Student: The target is a CooT family nickel-binding protein from a Thermoprotei archaeon: MCEFKVLLTPNRVEVARDIVNAYYEDGNLILIDILGAKTPLDNTIIETINVDKEELIVIKNPLIGPILNFIKRYTECMHDKKYDRDLDLLWNYIKKRGDELLNDLRKVCQE

The starting antibody Fv, numbered sequentially along each chain, is: VH: EVQLVESGGGLIQPGGSLRLSCVVSGFTISEYFMSWIRQAPGKGLEWVSVIVSSTVIEYADSVKGRFTISRDSSQNTLYLQMNSLRAEDTAVYYCARRRSSDYAWGQGTLVTVSS VL: DIQMTQSPSPLSASVGDRVTITCQASQDIRDYLNWYQQKPGKAPKLLIHDASSLEAGVPSRFSGSGSGTDFTFTISSLQPEDIATYYCQQGFELDGTFGGGTKVEIK

The two are predicted to dock like this:
């Protein structure tokens, strides 16, 4: 019976505990604890699963949710062999968010 | 049959709040981009907001910070929370769904912001 | 940020006339341009998607053309039931902005 503690990188802040199941839905990481309670984490992806320490290490970034939405839609289009023009909308959104992220990072790095 | 039914419109004073609802049937709300579009009396169509997912949402500049779009997939319902309402927010508010070129519109709900 | 400029507004024509409405986008939107018809008291109805593709059930007298920034909507022979306001809308970005509309009236 593995019950995982969930830690946010880089500071290893505990964001959840007693987690027994995790999956992705609608761009979110969904955590389920031993009691069946759901905790959605937006813009979050599992970086590391350590069974020996019973730890899930997660990373958070504003691009994760949009990219998961894009990849899901992209995979559907490949399976169906039918191009969905909504992919272009999602890609343009991701580019815009990426540019904003870099702009914010330049400001932080300059002080 | 695809149906989108808006509700929650009414008369409200400036500065007030309203929550619009759009109950959809004939499709799963999470499979489509869902939008609010408004039309002031005698004026043209104005896009207000779109939701793709909890992490992919956009607003018109005129409503940013005052309006919040959301959805409840278990109830197949789209919402628009409107705060700090102004006279220029007076309009018929339409719920619309979109996937590529597959569009459908509701019949609208009237919001009037007046003293 | 994509601005859609639509002309003329308004437009008067006779039954049987060829009616032309233009729409200009502030940036290249490829063929991601839609045309809607709205009659008084009704929700808008999609007529043409992706610049030139006619929706099912829409009469063949309606057509669209263009790509990039300049788009044209045409009614080849105006009918009385075509009295309405017509809107272009860009489908290129999530914001989906509309043109100002063209009210078509009978002389």

How does it sit?

Tutor: Heavy Phe33, heavy Val56 and light Leu94 cover a helical patch including target Leu89 and Tyr93. Around it, salt bridges reach target Asp86, Asp88, Lys96 and Arg85, the last held by light Asp31 and Asp50. All structures and binding changes here are computed, not measured.

Student: Judge heavy serine 100 to phenylalanine: does predicted binding drop?

Tutor: Yes, it drops. Serine hydrogen-bonds to target Asp84 and the Arg85 backbone, and its own backbone bonds to Asp86. Phenylalanine only rests against Asp84, probably a poor fit for this polar spot.

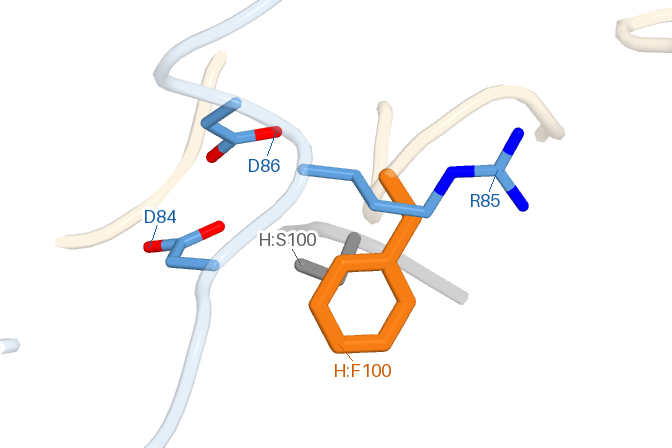
Heavy serine 100 to phenylalanine near target Asp84, Arg85 and Asp86, with old side chains gray, new orange and target blue. Dashes in these pictures mark polar contacts in a single prediction; the text counts only contacts that most of the models share.

Student: Is the mutant with heavy valine 56 to glycine, heavy glutamate 58 to aspartate and light arginine 30 to glutamate better or worse?

Tutor: Worse, by prediction. Both heavy positions give up packing against target Tyr93, and glycine also leaves Pro66. Light Glu30 cannot pair with target Asp88 as arginine does. Any of these losses could matter.

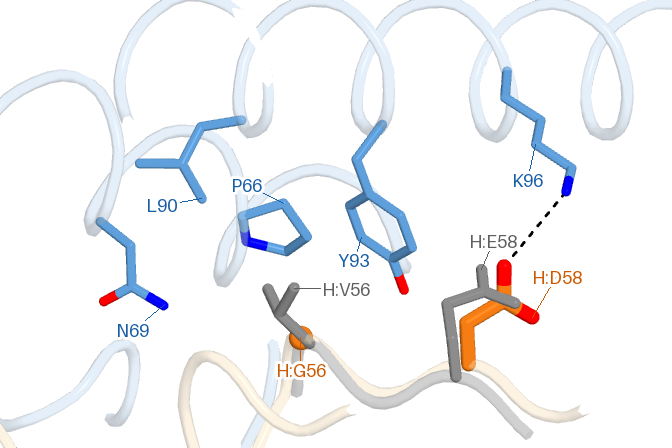
Heavy valine 56 to glycine and glutamate 58 to aspartate near target Pro66, Tyr93 and Lys96.

Student: Do heavy glutamate 58 to tyrosine, light aspartate 31 to lysine and light glutamate 93 to asparagine help it stick?

Tutor: No, predicted binding is far worse. Heavy Tyr58 trades a salt bridge to target Lys96 for a hydrogen bond. Light Lys31 loses the bridge to target Arg85, which may repel it.

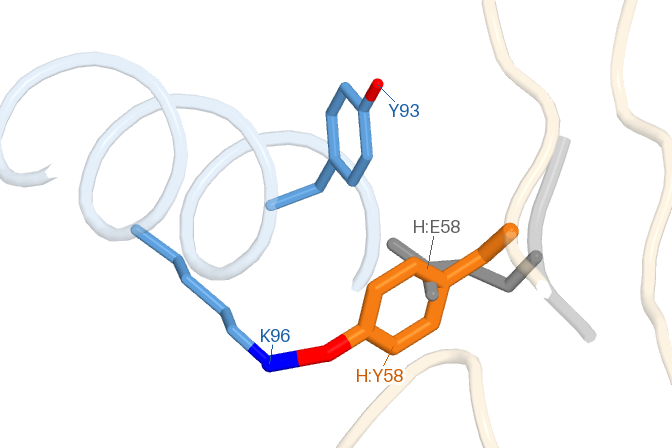
Heavy glutamate 58 to tyrosine near target Tyr93 and Lys96.

Student: Does binding fall with heavy glutamate 58 to leucine alone?

Tutor: No, it is predicted to hold steady. Leucine still lies against target Tyr93, and light Glu93 takes over the Lys96 salt bridge, perhaps compensating.

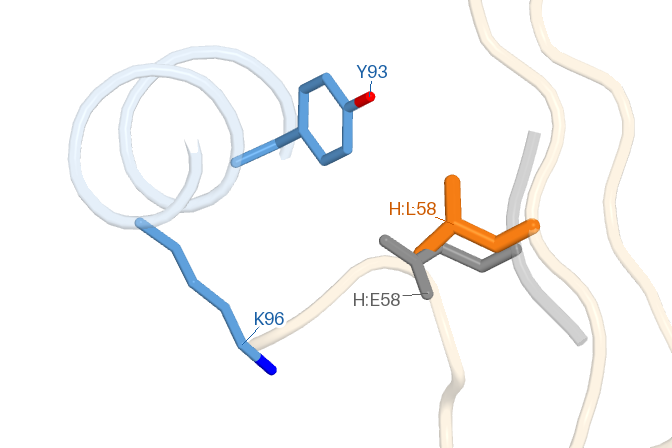
Heavy glutamate 58 to leucine near target Tyr93 and Lys96.

Student: Better or worse with heavy valine 56 to isoleucine, heavy serine 100 to asparagine and light phenylalanine 92 to tryptophan?

Tutor: Better in the model, making this the current lead. Isoleucine's extra carbon reaches target Asn69, and asparagine keeps the bonds to Arg85 and Asp86. Tryptophan presses against target Asp88 and Asn92, where phenylalanine makes little contact. Fuller packing may explain the gain, but the substitutions share the credit.

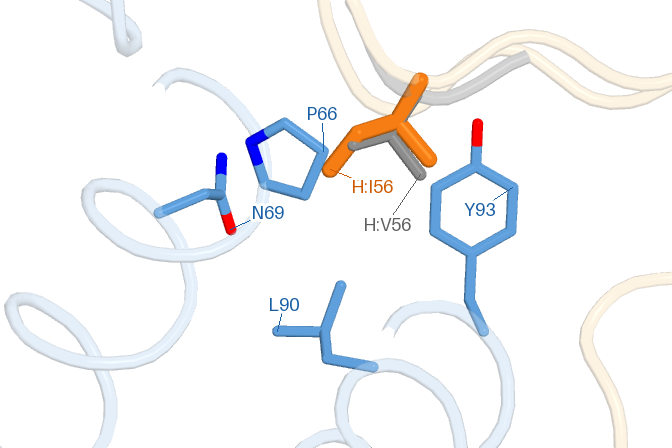
Heavy valine 56 to isoleucine near target Pro66, Asn69 and Tyr93.

Student: Does light glutamate 93 to threonine improve binding?

Tutor: No, the prediction stays roughly level. Both side chains only graze the target around Leu89, so little seems at stake.

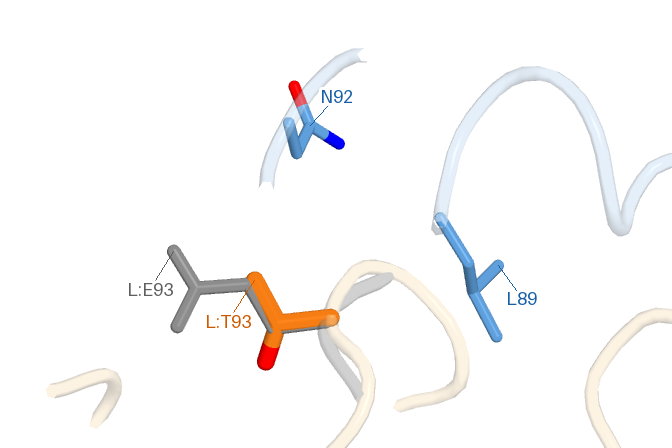
Light glutamate 93 to threonine near target Leu89 and Asn92.

Student: Judge heavy valine 52 to isoleucine, heavy threonine 55 to isoleucine and light aspartate 31 to serine: does binding drop?

Tutor: Yes, the predicted drop is large. Heavy Ile52 stays peripheral, and heavy Ile55 swaps target Asn43 for Gly27. Neutral light Ser31 forfeits the salt bridge to target Arg85, a plausible cause.

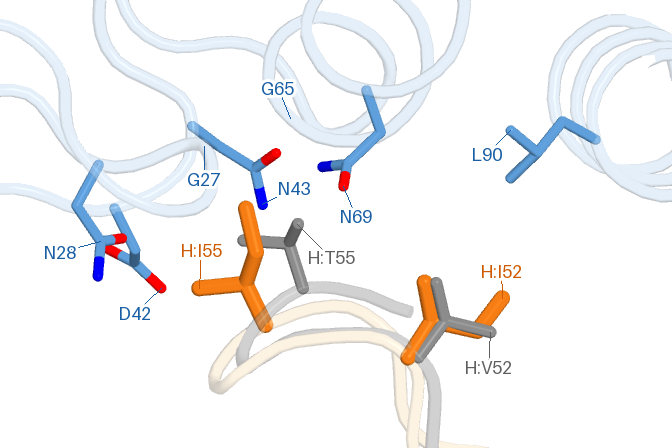
Heavy valine 52 and threonine 55, each to isoleucine, near target Gly27, Asp42 and Gly65.

Student: How do light tyrosine 32 to phenylalanine, aspartate 50 to tyrosine and leucine 94 to isoleucine compare with the current lead?

Tutor: Predicted binding looks about equal. Light Phe32 loses the hydrogen bond to target Asp88, and light Tyr50 the bridge to Arg85, but both still pack against Arg85. Light Ile94 keeps leucine's contacts. Preserved packing may suffice.

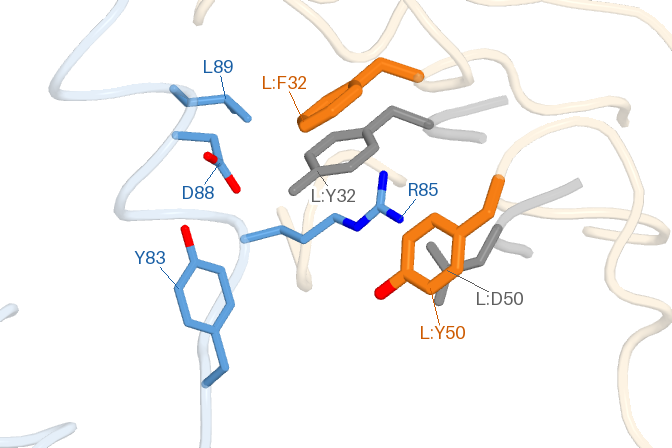
Light tyrosine 32 to phenylalanine and aspartate 50 to tyrosine near target Arg85 and Asp88.

Student: Do heavy isoleucine 56 to valine, light tryptophan 92 to arginine and light leucine 94 to phenylalanine help?

Tutor: No, modelled binding worsens. Valine no longer reaches target Asn69, and arginine only skims Asp88 and Asn92. Phenylalanine adds contact with target Leu90, apparently without compensating.

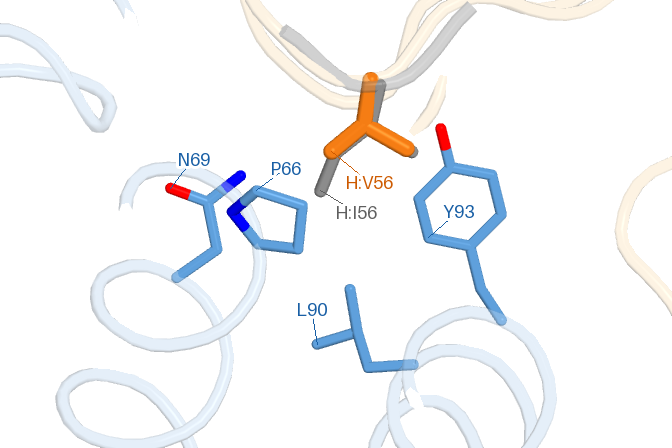
Heavy isoleucine 56 to valine near target Pro66, Asn69 and Tyr93.

Student: Does heavy glutamate 31 to threonine weaken binding?

Tutor: No, it holds steady in the model. Either residue merely brushes target Arg73, so the charge seems dispensable.

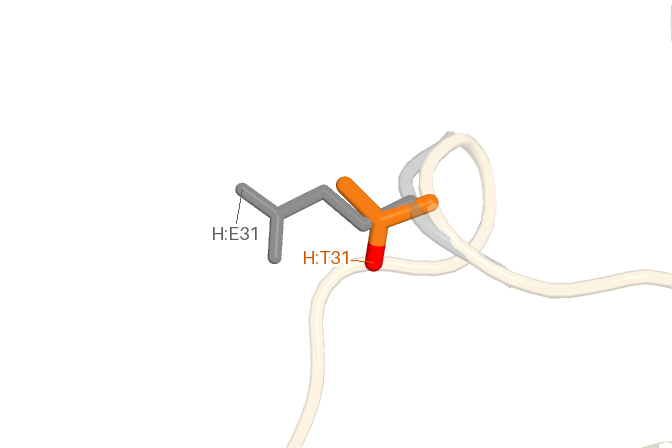
Heavy glutamate 31 to threonine, with no target residue close enough to draw.

Student: Better or worse with heavy glutamate 31 to aspartate, heavy serine 53 to valine and light leucine 94 to serine?

Tutor: Worse, as computed. Heavy Asp31 remains marginal, and heavy Val53 gains contact with target Asp26. Small, polar serine gives up leucine's packing on target Leu89 and Tyr93, probably the costliest change.

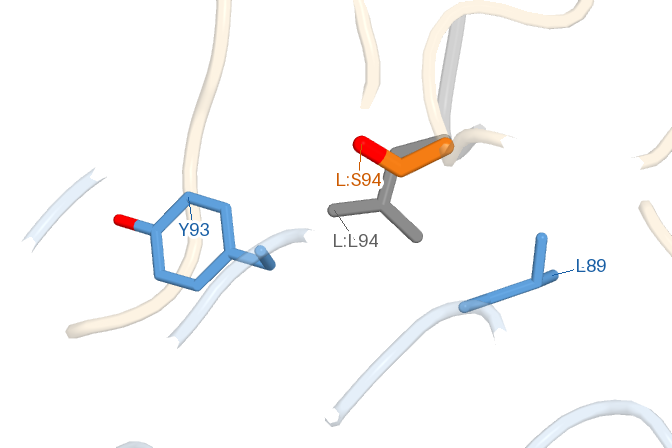
Light leucine 94 to serine near target Leu89 and Tyr93.

Student: Does light glycine 91 to valine make it stick better?

Tutor: Yes, predicted binding improves, and this becomes the current lead. Like glycine, valine hardly meets target Leu89. Elsewhere, heavy Arg98 and Arg99 gain bridges to target Asp86 and Glu76, and heavy Asn100 settles against Asp84. Valine may act indirectly by bracing the neighboring loops.

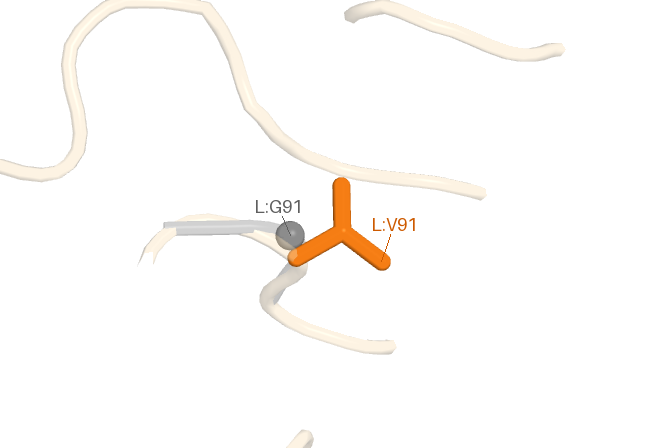
Light glycine 91 to valine, with no target residue close enough to draw.

Student: Judge heavy serine 54 to threonine, heavy arginine 99 to phenylalanine and light tryptophan 92 to threonine: does binding fall?

Tutor: Yes, in the prediction. Heavy Thr54 keeps the hydrogen bond to target Asn28, but uncharged phenylalanine loses the Glu76 bridge. Light Thr92 retains a backbone bond to target Asn92 without tryptophan's packing.

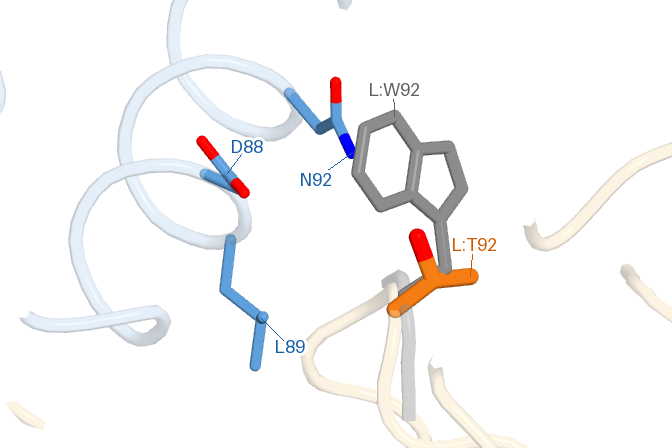
Light tryptophan 92 to threonine near target Asp88 and Asn92.

Student: Is light valine 91 to tyrosine better or worse?

Tutor: Worse, the model says. Tyrosine adds packing and a hydrogen bond to target Arg85, yet heavy Asn100 loses its packing against Asp84. The ring may crowd the loops that valine seems to support.

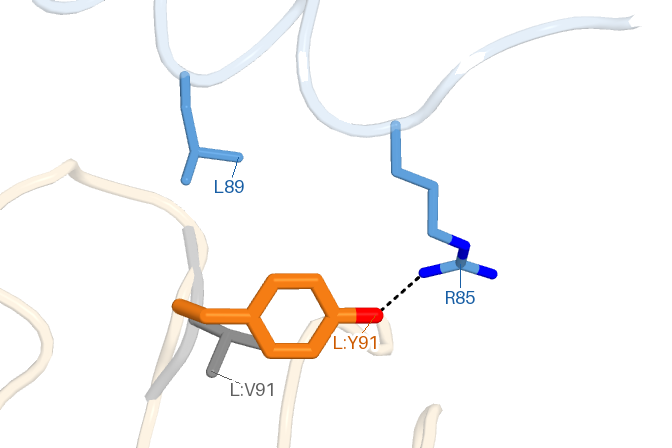
Light valine 91 to tyrosine near target Arg85 and Leu89.

Student: Do heavy isoleucine 29 to valine, serine 101 to asparagine and aspartate 102 to isoleucine improve binding?

Tutor: No, predicted binding declines. Only heavy Asn101 contacts the target, at Arg85. Heavy Arg98 loses its bridge to target Asp86 and heavy Arg99 switches from Glu76 to Asp84, suggesting a shifted loop.

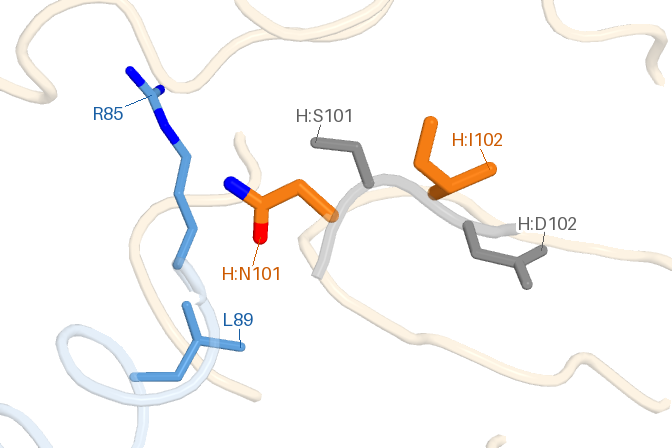
Heavy serine 101 to asparagine and aspartate 102 to isoleucine near target Arg85 and Leu89.

Student: Does binding drop with heavy serine 54 to lysine, heavy glutamate 58 to tyrosine and light tryptophan 92 to valine?

Tutor: Yes, it is expected to. Lysine loses the hydrogen bond to target Asn28, and tyrosine loses its hold on Tyr93 and Lys96. Valine appears too small to cover target Asp88 and Asn92.

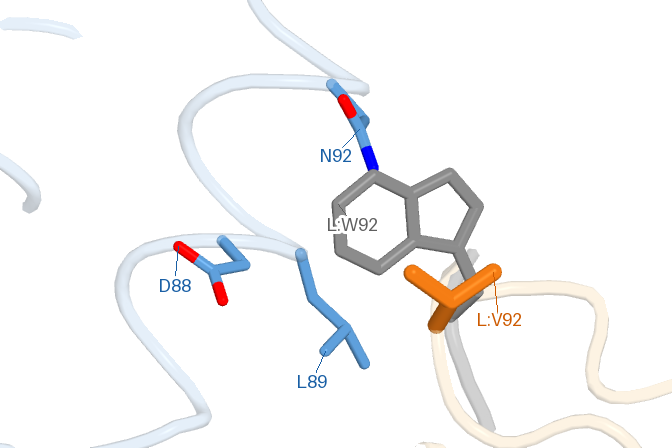
Light tryptophan 92 to valine near target Asp88 and Asn92.

Student: Better or worse with heavy isoleucine 56 to tyrosine, light aspartate 31 to asparagine and light tyrosine 32 to isoleucine?

Tutor: Far worse, by prediction. Heavy Tyr56 leaves target Pro66 and Asn69 for Leu90. Both light positions lose steady contact, probably costly because target Arg85 loses a charge partner and a ring together.

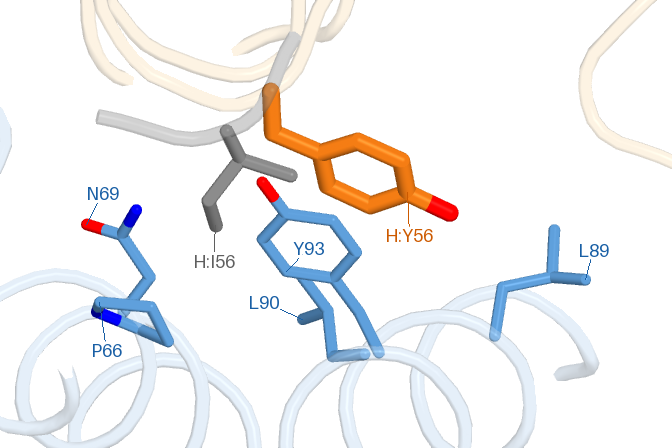
Heavy isoleucine 56 to tyrosine near target Pro66, Leu90 and Tyr93.

Student: Do heavy serine 101 to threonine, light tyrosine 32 to tryptophan and light leucine 94 to valine help?

Tutor: No, computed binding is far worse. Threonine stays marginal. Tryptophan keeps tyrosine's packing but not its hydrogen bond to target Asp88, while shorter valine scarcely reaches Leu89 and Tyr93. Bridges to target Lys96 and Asp86 also disappear. The contacts single out no cause.

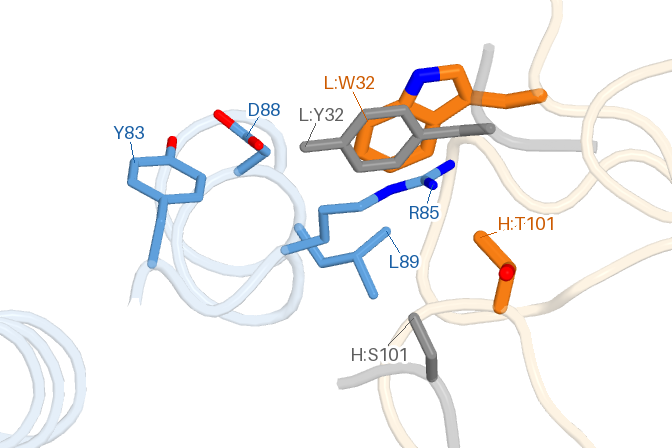
Light tyrosine 32 to tryptophan and heavy serine 101 to threonine near target Arg85 and Asp88.

Student: Which design is best overall?

Tutor: The one carrying heavy Ile56 and Asn100 with light Val91 and Trp92, predicted to bind far better than the start: VH: EVQLVESGGGLIQPGGSLRLSCVVSGFTISEYFMSWIRQAPGKGLEWVSVIVSSTIIEYADSVKGRFTISRDSSQNTLYLQMNSLRAEDTAVYYCARRRNSDYAWGQGTLVTVSS VL: DIQMTQSPSPLSASVGDRVTITCQASQDIRDYLNWYQQKPGKAPKLLIHDASSLEAGVPSRFSGSGSGTDFTFTISSLQPEDIATYYCQQVWELDGTFGGGTKVEIK

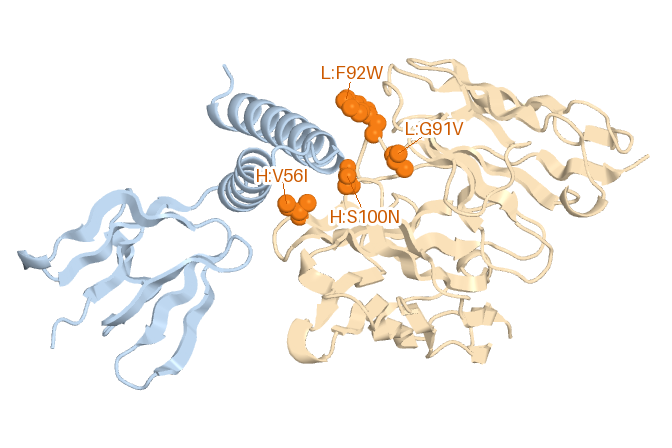
The final complex, target pale blue and binder pale orange, with changed side chains as orange spheres.

Student: What does this target want?

Tutor: The predictions favor hydrophobic cover over target Pro66, Leu89 and Tyr93, from heavy Phe33, heavy Ile56 and leucine or isoleucine at light 94. They favor light Trp92 against target Asp88 and Asn92, and light Asp31 plus tyrosine or phenylalanine at light 32 beside target Arg85. The best design also pairs heavy Arg98 and Arg99 with target Asp86 and Glu76.

Single substitutions support valine at light 91 and argue against bulky rings there or at heavy 100, where a small polar residue fits. Heavy 31, heavy 58 and light 93 can each shed their charge. Avoid shrinking light 92 or 94 or removing light Asp31's charge, though those warnings rest on combined substitutions.